Side-chain preferences of a minibinder against RNA polymerase subunit delta

A binder for the probable DNA-directed RNA polymerase subunit delta of Mycoplasma pneumoniae has to cover nonpolar side chains on a strongly acidic protein, while leaving the polar groups among them with water or another hydrogen-bonding partner. This problem was examined in variants of a 64-residue, three-helix minibinder. All structures and outcomes described here were predicted by computation, and none was measured.

Target sequence: MQVEYLDLISQAKEIAETQFKAEPFSFDAIWKEVVKHFKISKQDEPNLISRFYQDFLEDPNFVYLGERNWKLRDFMKFDEWNKISQAMFVTKEIFEEGYEDLSNKKKENEEEVNDFIMGNDGDDNSTGDEIVQGLINDFRDDNQ

Starting binder: SYTLRDAISDVITIAILSWYYGDSEDTTLDKFEDLLYDLLDRGFSDKEIDYVFSLFRRTAKALA

A model of the two together, with the target as the first chain:
Amino acid sequence: MQVEYLDLISQAKEIAETQFKAEPFSFDAIWKEVVKHFKISKQDEPNLISRFYQDFLEDPNFVYLGERNWKLRDFMKFDEWNKISQAMFVTKEIFEEGYEDLSNKKKENEEEVNDFIMGNDGDDNSTGDEIVQGLINDFRDDNQ
Amino acid sequence: SYTLRDAISDVITIAILSWYYGDSEDTTLDKFEDLLYDLLDRGFSDKEIDYVFSLFRRTAKALA
């Protein structure tokens, strides 16, 4: 079977409509069904799964419920929307706001003055290292 | 040229493949750390880097 030009996300929508319906599902569950449908080999999975997840994340029909669960938009009831609207807004706004912030940021940051302190000494350009290490430590703390 | 959309794709790829292969947290974070330093070297702003981190964290959490 040729995996080129496969429309994985359209099949994922059909699987969710016919098999999962109103039941929440994990990304692992829907990926396994997509793999099963197209008979995707283990060797091909790594080449496809990242693009599939990106399409899945950007598709407005798949709603993240938290706790590793997703659901089709068409099976959401009004009360369910109210309970998750904050989480959904954060996800959607992060995508859209990041795009708009890019536009404003270019204009606002005239370069940052960064600094002429010339100093740059030293010990490492600590700002960059501090940002990266701070984020990595934040992630590790989350994993407790 | 390399854009924020490319960085978004790269961070999602790191997160999803680490989950797919069952990488340890340390291995996953080493790859992500390399990406963050690369973004700094390319001149991405603090806000852009925070955005990429937020996507990484949410993706990893949604898969765990």

Binder helix 1 lay against target F27, D28 and the stretch from E45 to Q54. Helix 2 followed the target from G128 to N143, and helix 3 reached target Y53, Y64, F95 and F139. Each design was made from, and compared with, the best sequence so far, called the template.

The first design combined I12L, S45T and F53A. I12 had touched target Y53 and Q54, F53 had rested on target L135 and F139, and loop residue S45 had no lasting partner. The predicted effect was negative, and the starting binder remained the template. L12 traded target Y53 for L57, A53 kept only L135, and binder D26 lost its salt bridge to target R140. These losses may have mattered, but no single substitution could be blamed.

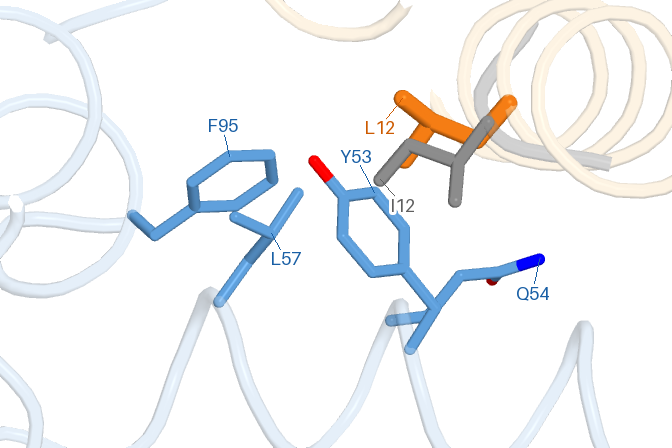
I12L beside target Y53, Q54, L57 and F95, with the old side chain gray, the new one orange and target residues blue. Only one of the repeated predictions is pictured each time, with dashes for its possible hydrogen bonds; the text goes by what most predictions agree on, which may be fewer bonds.

The second design paired I16V with D50T. I16 had sat among target F27, I49, S50 and Y53, whereas D50 had only grazed target L135. Predicted affinity was essentially unchanged, so the template stood. Valine, one carbon smaller, lost F27 but kept the other neighbours, which apparently sufficed, and T50 reached target E111.

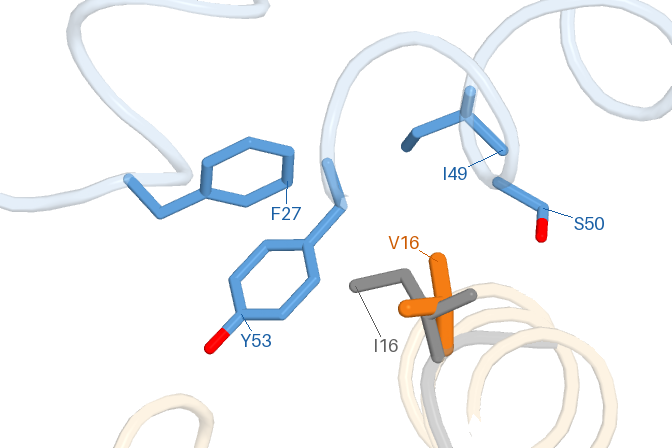
I16V among target F27, I49, S50 and Y53.

Next came Y37Q and E48L. Y37 had hydrogen-bonded to target D129 and Q133 and leaned on V132, while E48 had made no steady contact. The pair was expected neither to help nor to hurt and was not kept. Q37 merely skimmed the target helix, but L48 met target F116 and I117, so new nonpolar contact may have offset the loss of the tyrosine.

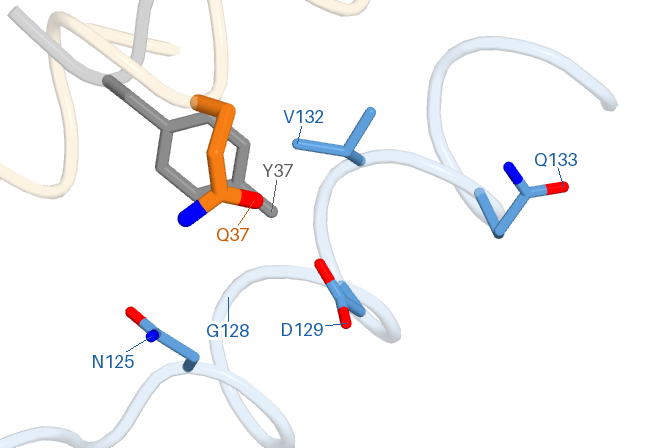
Y37Q with target N125, G128, D129, V132 and Q133.

The fourth design carried Y20I and A64R. Y20 had hydrogen-bonded to target E45 and lain against P46 and I49, and the backbone of A64 had bonded to target R68. This design was predicted to bind far more weakly and was dropped. It could not be placed reliably on the target. Isoleucine lacks the reach and hydroxyl of tyrosine, and an arginine near target R68 could be repelled, so either change was a plausible cause.

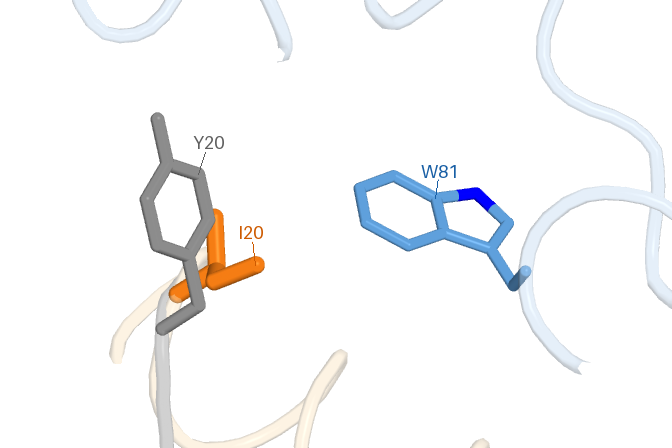
Y20I near target W81, with the template overlaid on the new pose.

L17Y, E33D and S54W were introduced together. L17 had touched target P46, E33 had hydrogen-bonded to target Q133 and contacted I136, and S54 had no regular partner. The set was predicted to destabilize the complex severely, leaving the template in place. The modelled arrangement was too uncertain to show whether the added rings or the shorter acid were responsible.

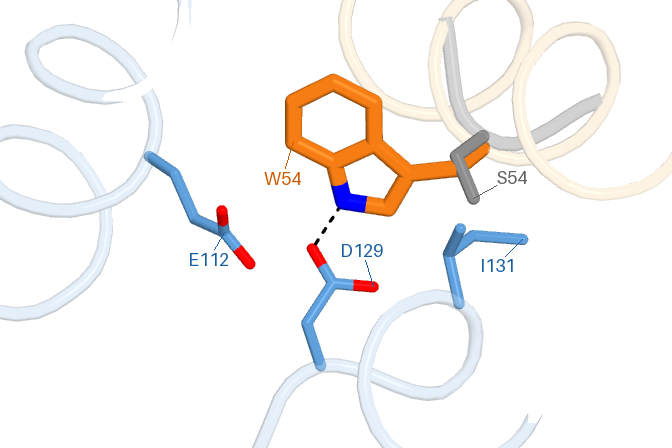
S54W with target E112, D129 and I131, the template superimposed on the new pose.

In the sixth design, S9Y replaced a serine hydrogen-bonded to target Q54, and D50V an aspartate at the edge of target L135. The pair was expected to reduce affinity greatly and was discarded. Y9 still bonded to Q54 and V50 met L135, but binder T13, I16 and L17 lost their packing against target S50, I49 and P46, respectively. The large ring may have levered helix 1 out of its seat.

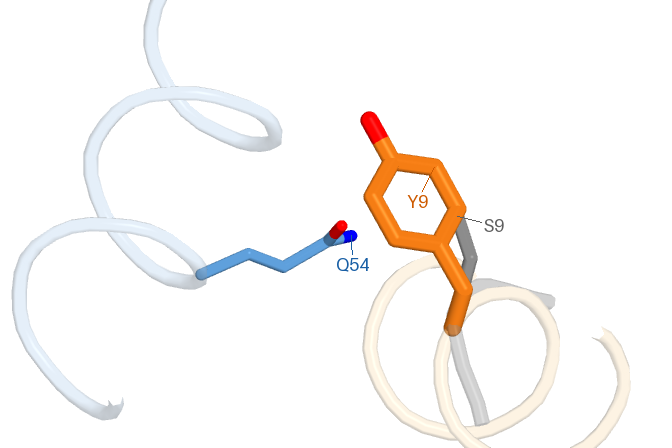
S9Y beside target Q54.

The seventh design joined I16S, Y37V and D50Y. These altered the isoleucine among target F27, I49, S50 and Y53, the tyrosine bonded to target D129 and Q133, and the aspartate near target L135. Little change in affinity was predicted, and the template was retained. S16 kept S50 and Y53, V37 only brushed target V132, and Y50 lay against L135. Binder W19 also gained target W31 and I49, so added aromatic contacts perhaps compensated for the trimmed side chains.

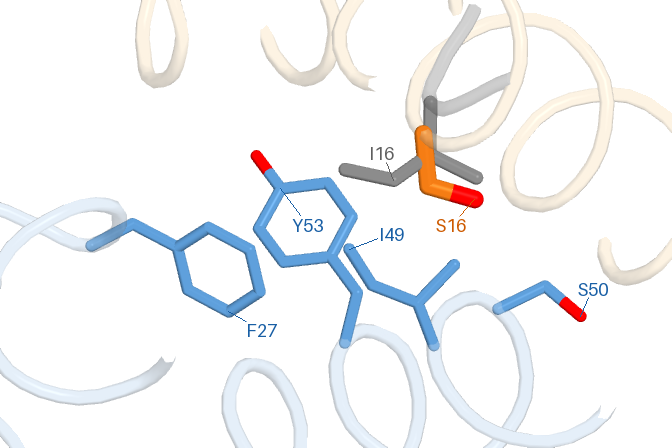
I16S among target F27, I49, S50 and Y53.

I16L, I49Y and F53L followed. I16 had occupied the patch around target F27 and Y53, binder I49 had lightly touched target L135, and F53 had contacted target L135 and F139. The predicted effect was strongly negative, and none was carried forward. No dependable binding geometry emerged. Leucine branches differently from isoleucine and might have fitted poorly at position 16, but the helix 3 changes could equally have disturbed the bundle.

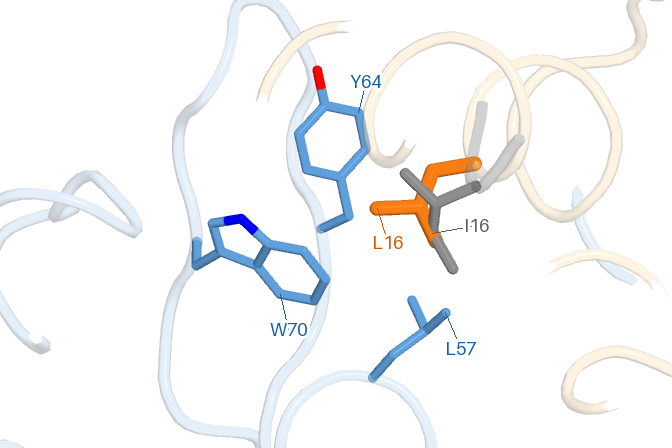
I16L with target L57, Y64 and W70, the template overlaid on the new pose.

The ninth design made S45Q, in a loop with no steady target contact, and A62Q, where alanine had touched target Y64. It was predicted to bind about as tightly as the template, which was kept. Q45 found no partner and Q62 still met Y64, suggesting that both sites had room for a flexible polar chain.

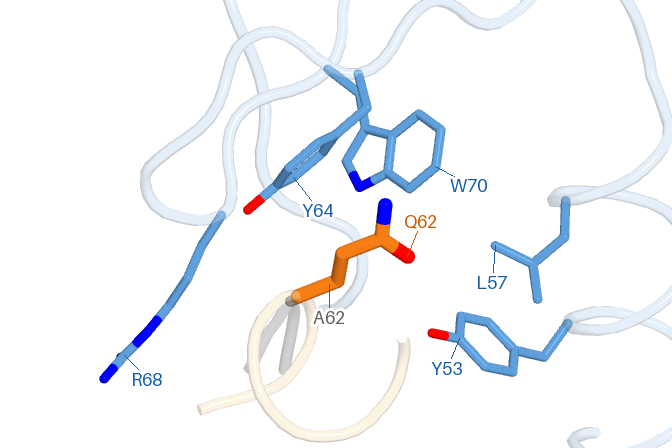
A62Q with target Y53, L57, Y64, R68 and W70.

W19H was then paired with K61W. W19 had covered target F27 and D28, while K61 had scarcely reached target R68. The substitutions were expected to hurt considerably and were set aside. The binder shifted, H19 left F27 and D28 for a faint contact with R68, W61 made only glancing contacts, and binder S9 lost its bond to target Q54. The smaller, more polar histidine probably could not anchor helix 1 as tryptophan had, although W61 may have contributed.

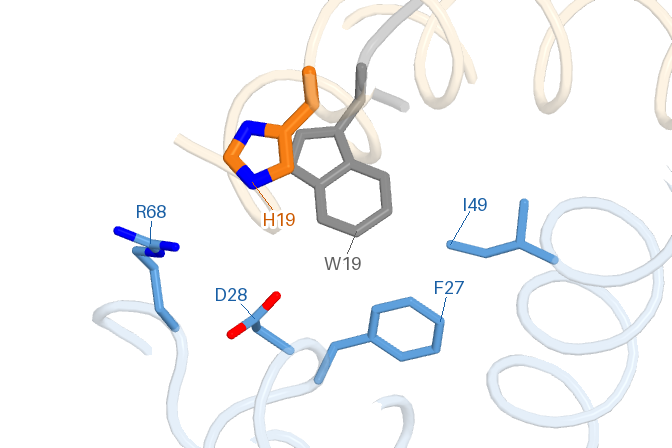
W19H with target F27, D28, I49 and R68.

The eleventh design combined L36W, at a leucine lying on target V132 and L135, with A62F, at the alanine beside target Y64. Much weaker binding was predicted, and the template stayed as it was. With no trustworthy placement of the binder, crowding by one or both rigid rings was only a conjecture.

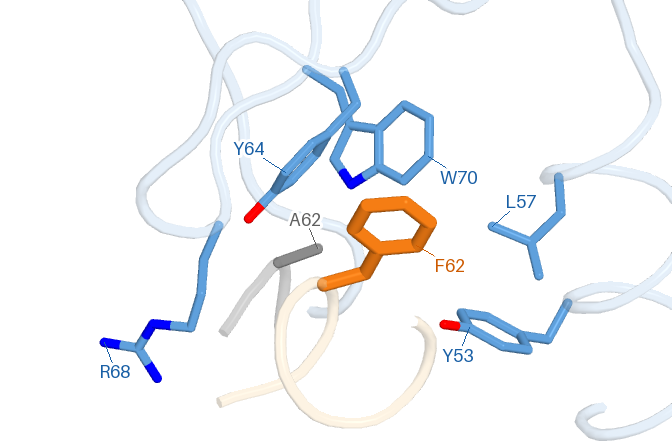
A62F with target Y53, L57, Y64, R68 and W70.

S9W and I16S changed the serine bonded to target Q54 and the isoleucine touching target F27, I49, S50 and Y53. Together they were predicted to destabilize the complex greatly and were not adopted. The binder's position was again uncertain. Because S16 had been tolerated in the seventh design, and a ring at position 9 had accompanied a large loss in the sixth, tryptophan was the likelier cause.

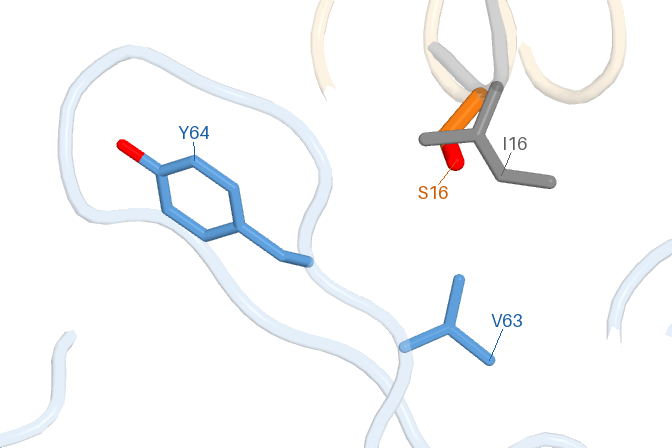
I16S near target V63 and Y64, with the template superimposed on the new pose.

The thirteenth design carried S9Q and D46Q. S9 had supplied the hydrogen bond to target Q54, and D46 had made marginal contact with target I131. The pair was expected to reduce affinity, so the template was unchanged. Q9 hardly touched Q54, Q46 stayed at the fringe of I131, and binder T13 lost its packing against target S50. Glutamine, although polar, was probably too long to reproduce the serine's bond.

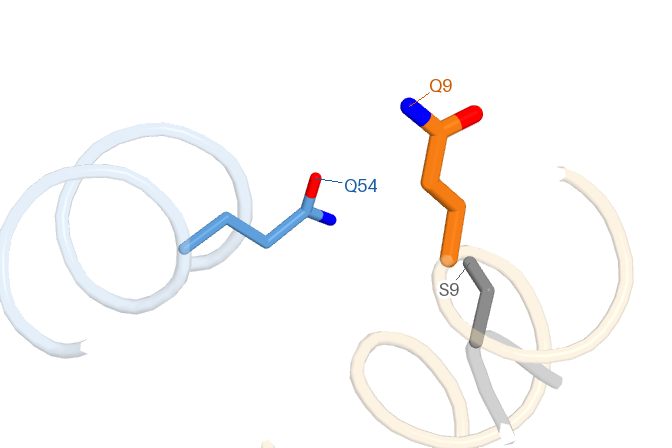
S9Q beside target Q54.

I16V was next combined with F53G. I16 had contacted target F27, I49, S50 and Y53, and F53 had spanned target L135 and F139. This design was predicted to bind more tightly and became the template. V16 again gave up F27 and G53 barely reached L135, but binder F32, D46 and L55 gained contacts with target L135, I131 and T91, respectively. Since I16V had appeared in a neutral design, removing the ring may have been what let the helices settle, though this was not tested alone.

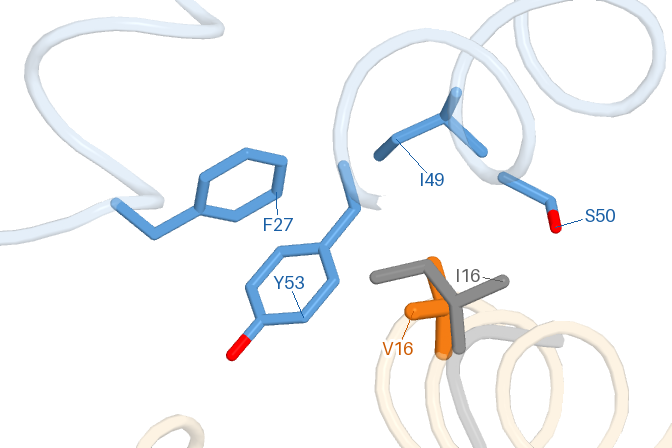
I16V with target F27, I49, S50 and Y53.

On that template, G53A, R58F and A64N replaced residues that had only brushed target L135, F89 and R68, respectively. They were expected to enhance affinity, and all three were carried forward. A53 rested on L135, F58 lay against target L57 and Y64, and N64 remained peripheral. Binder R5 gained a salt bridge to target E58, and binder T59 a hydrogen bond to target Y53. Covering a nonpolar patch with phenylalanine was a plausible source of the gain, but its share could not be separated.

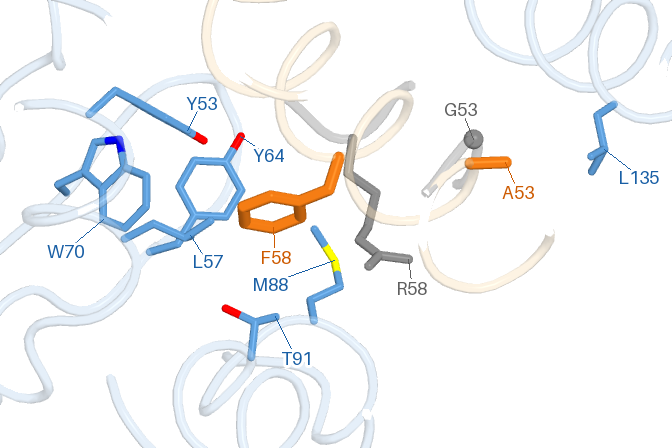
R58F and G53A with target Y53, L57, Y64, W70, M88, T91 and L135.

The sixteenth design made I12L, where isoleucine had touched target Y53 and Q54, and D46K, where aspartate now only grazed target I131. The predicted effect was slightly positive, and both were kept. L12 added target L57 while retaining Y53, which it had lost in the first design, and K46 lay along I131. The extra nonpolar contact may have helped, as may a positive charge facing an acidic target.

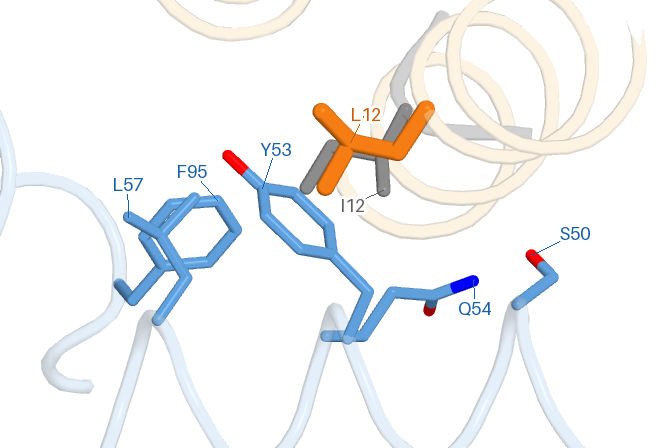
I12L with target S50, Y53, Q54, L57 and F95.

This design was the best overall and was predicted to bind far more tightly than the starting binder, from which it differed by I12L, I16V, D46K, F53A, R58F and A64N.

Final binder: SYTLRDAISDVLTIAVLSWYYGDSEDTTLDKFEDLLYDLLDRGFSKKEIDYVASLFRFTAKALN

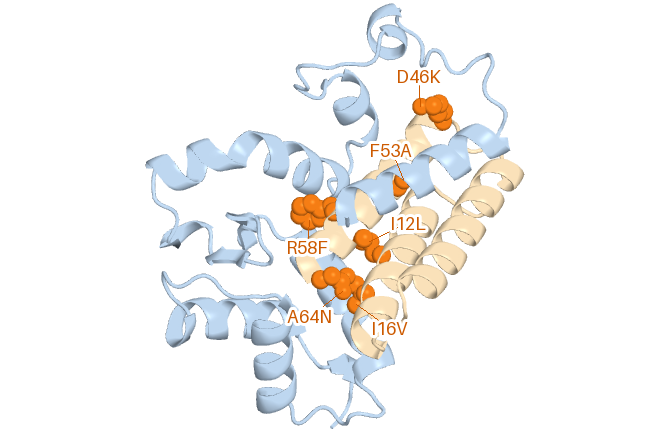
The final complex, with the target pale blue, the binder pale orange and side chains that differ from the start as orange spheres.

Taken together, the predictions favored a helix 1 with short hydroxyl side chains, S9 and T13, bonded to target Q54 and S50, and with modest aliphatic ones, L12 and V16, around target Y53. They favored large aromatics further along, with W19 over target F27 and Y20 against target E45 and P46. Binder L29, F32, L36, L40 and F56 covered the nonpolar face formed by target V132, L135, I136 and F139, bordered by polar bonds from binder E33, R57 and the more replaceable Y37. On helix 3, the preferred combination was a small residue at 53, phenylalanine at 58 facing target L57 and Y64, and perhaps lysine at 46. Context mattered, since L12 and A53 had also appeared together in a design predicted to bind more weakly.

Because substitutions always came in groups, the cautions remained inferences. The predictions most consistently disfavored a larger side chain at binder position 9. On thinner evidence, they also argued against shrinking the aromatics at 19 and 20, and against the combinations that put new rings at 17 and 54, at 49, or at 36 and 62.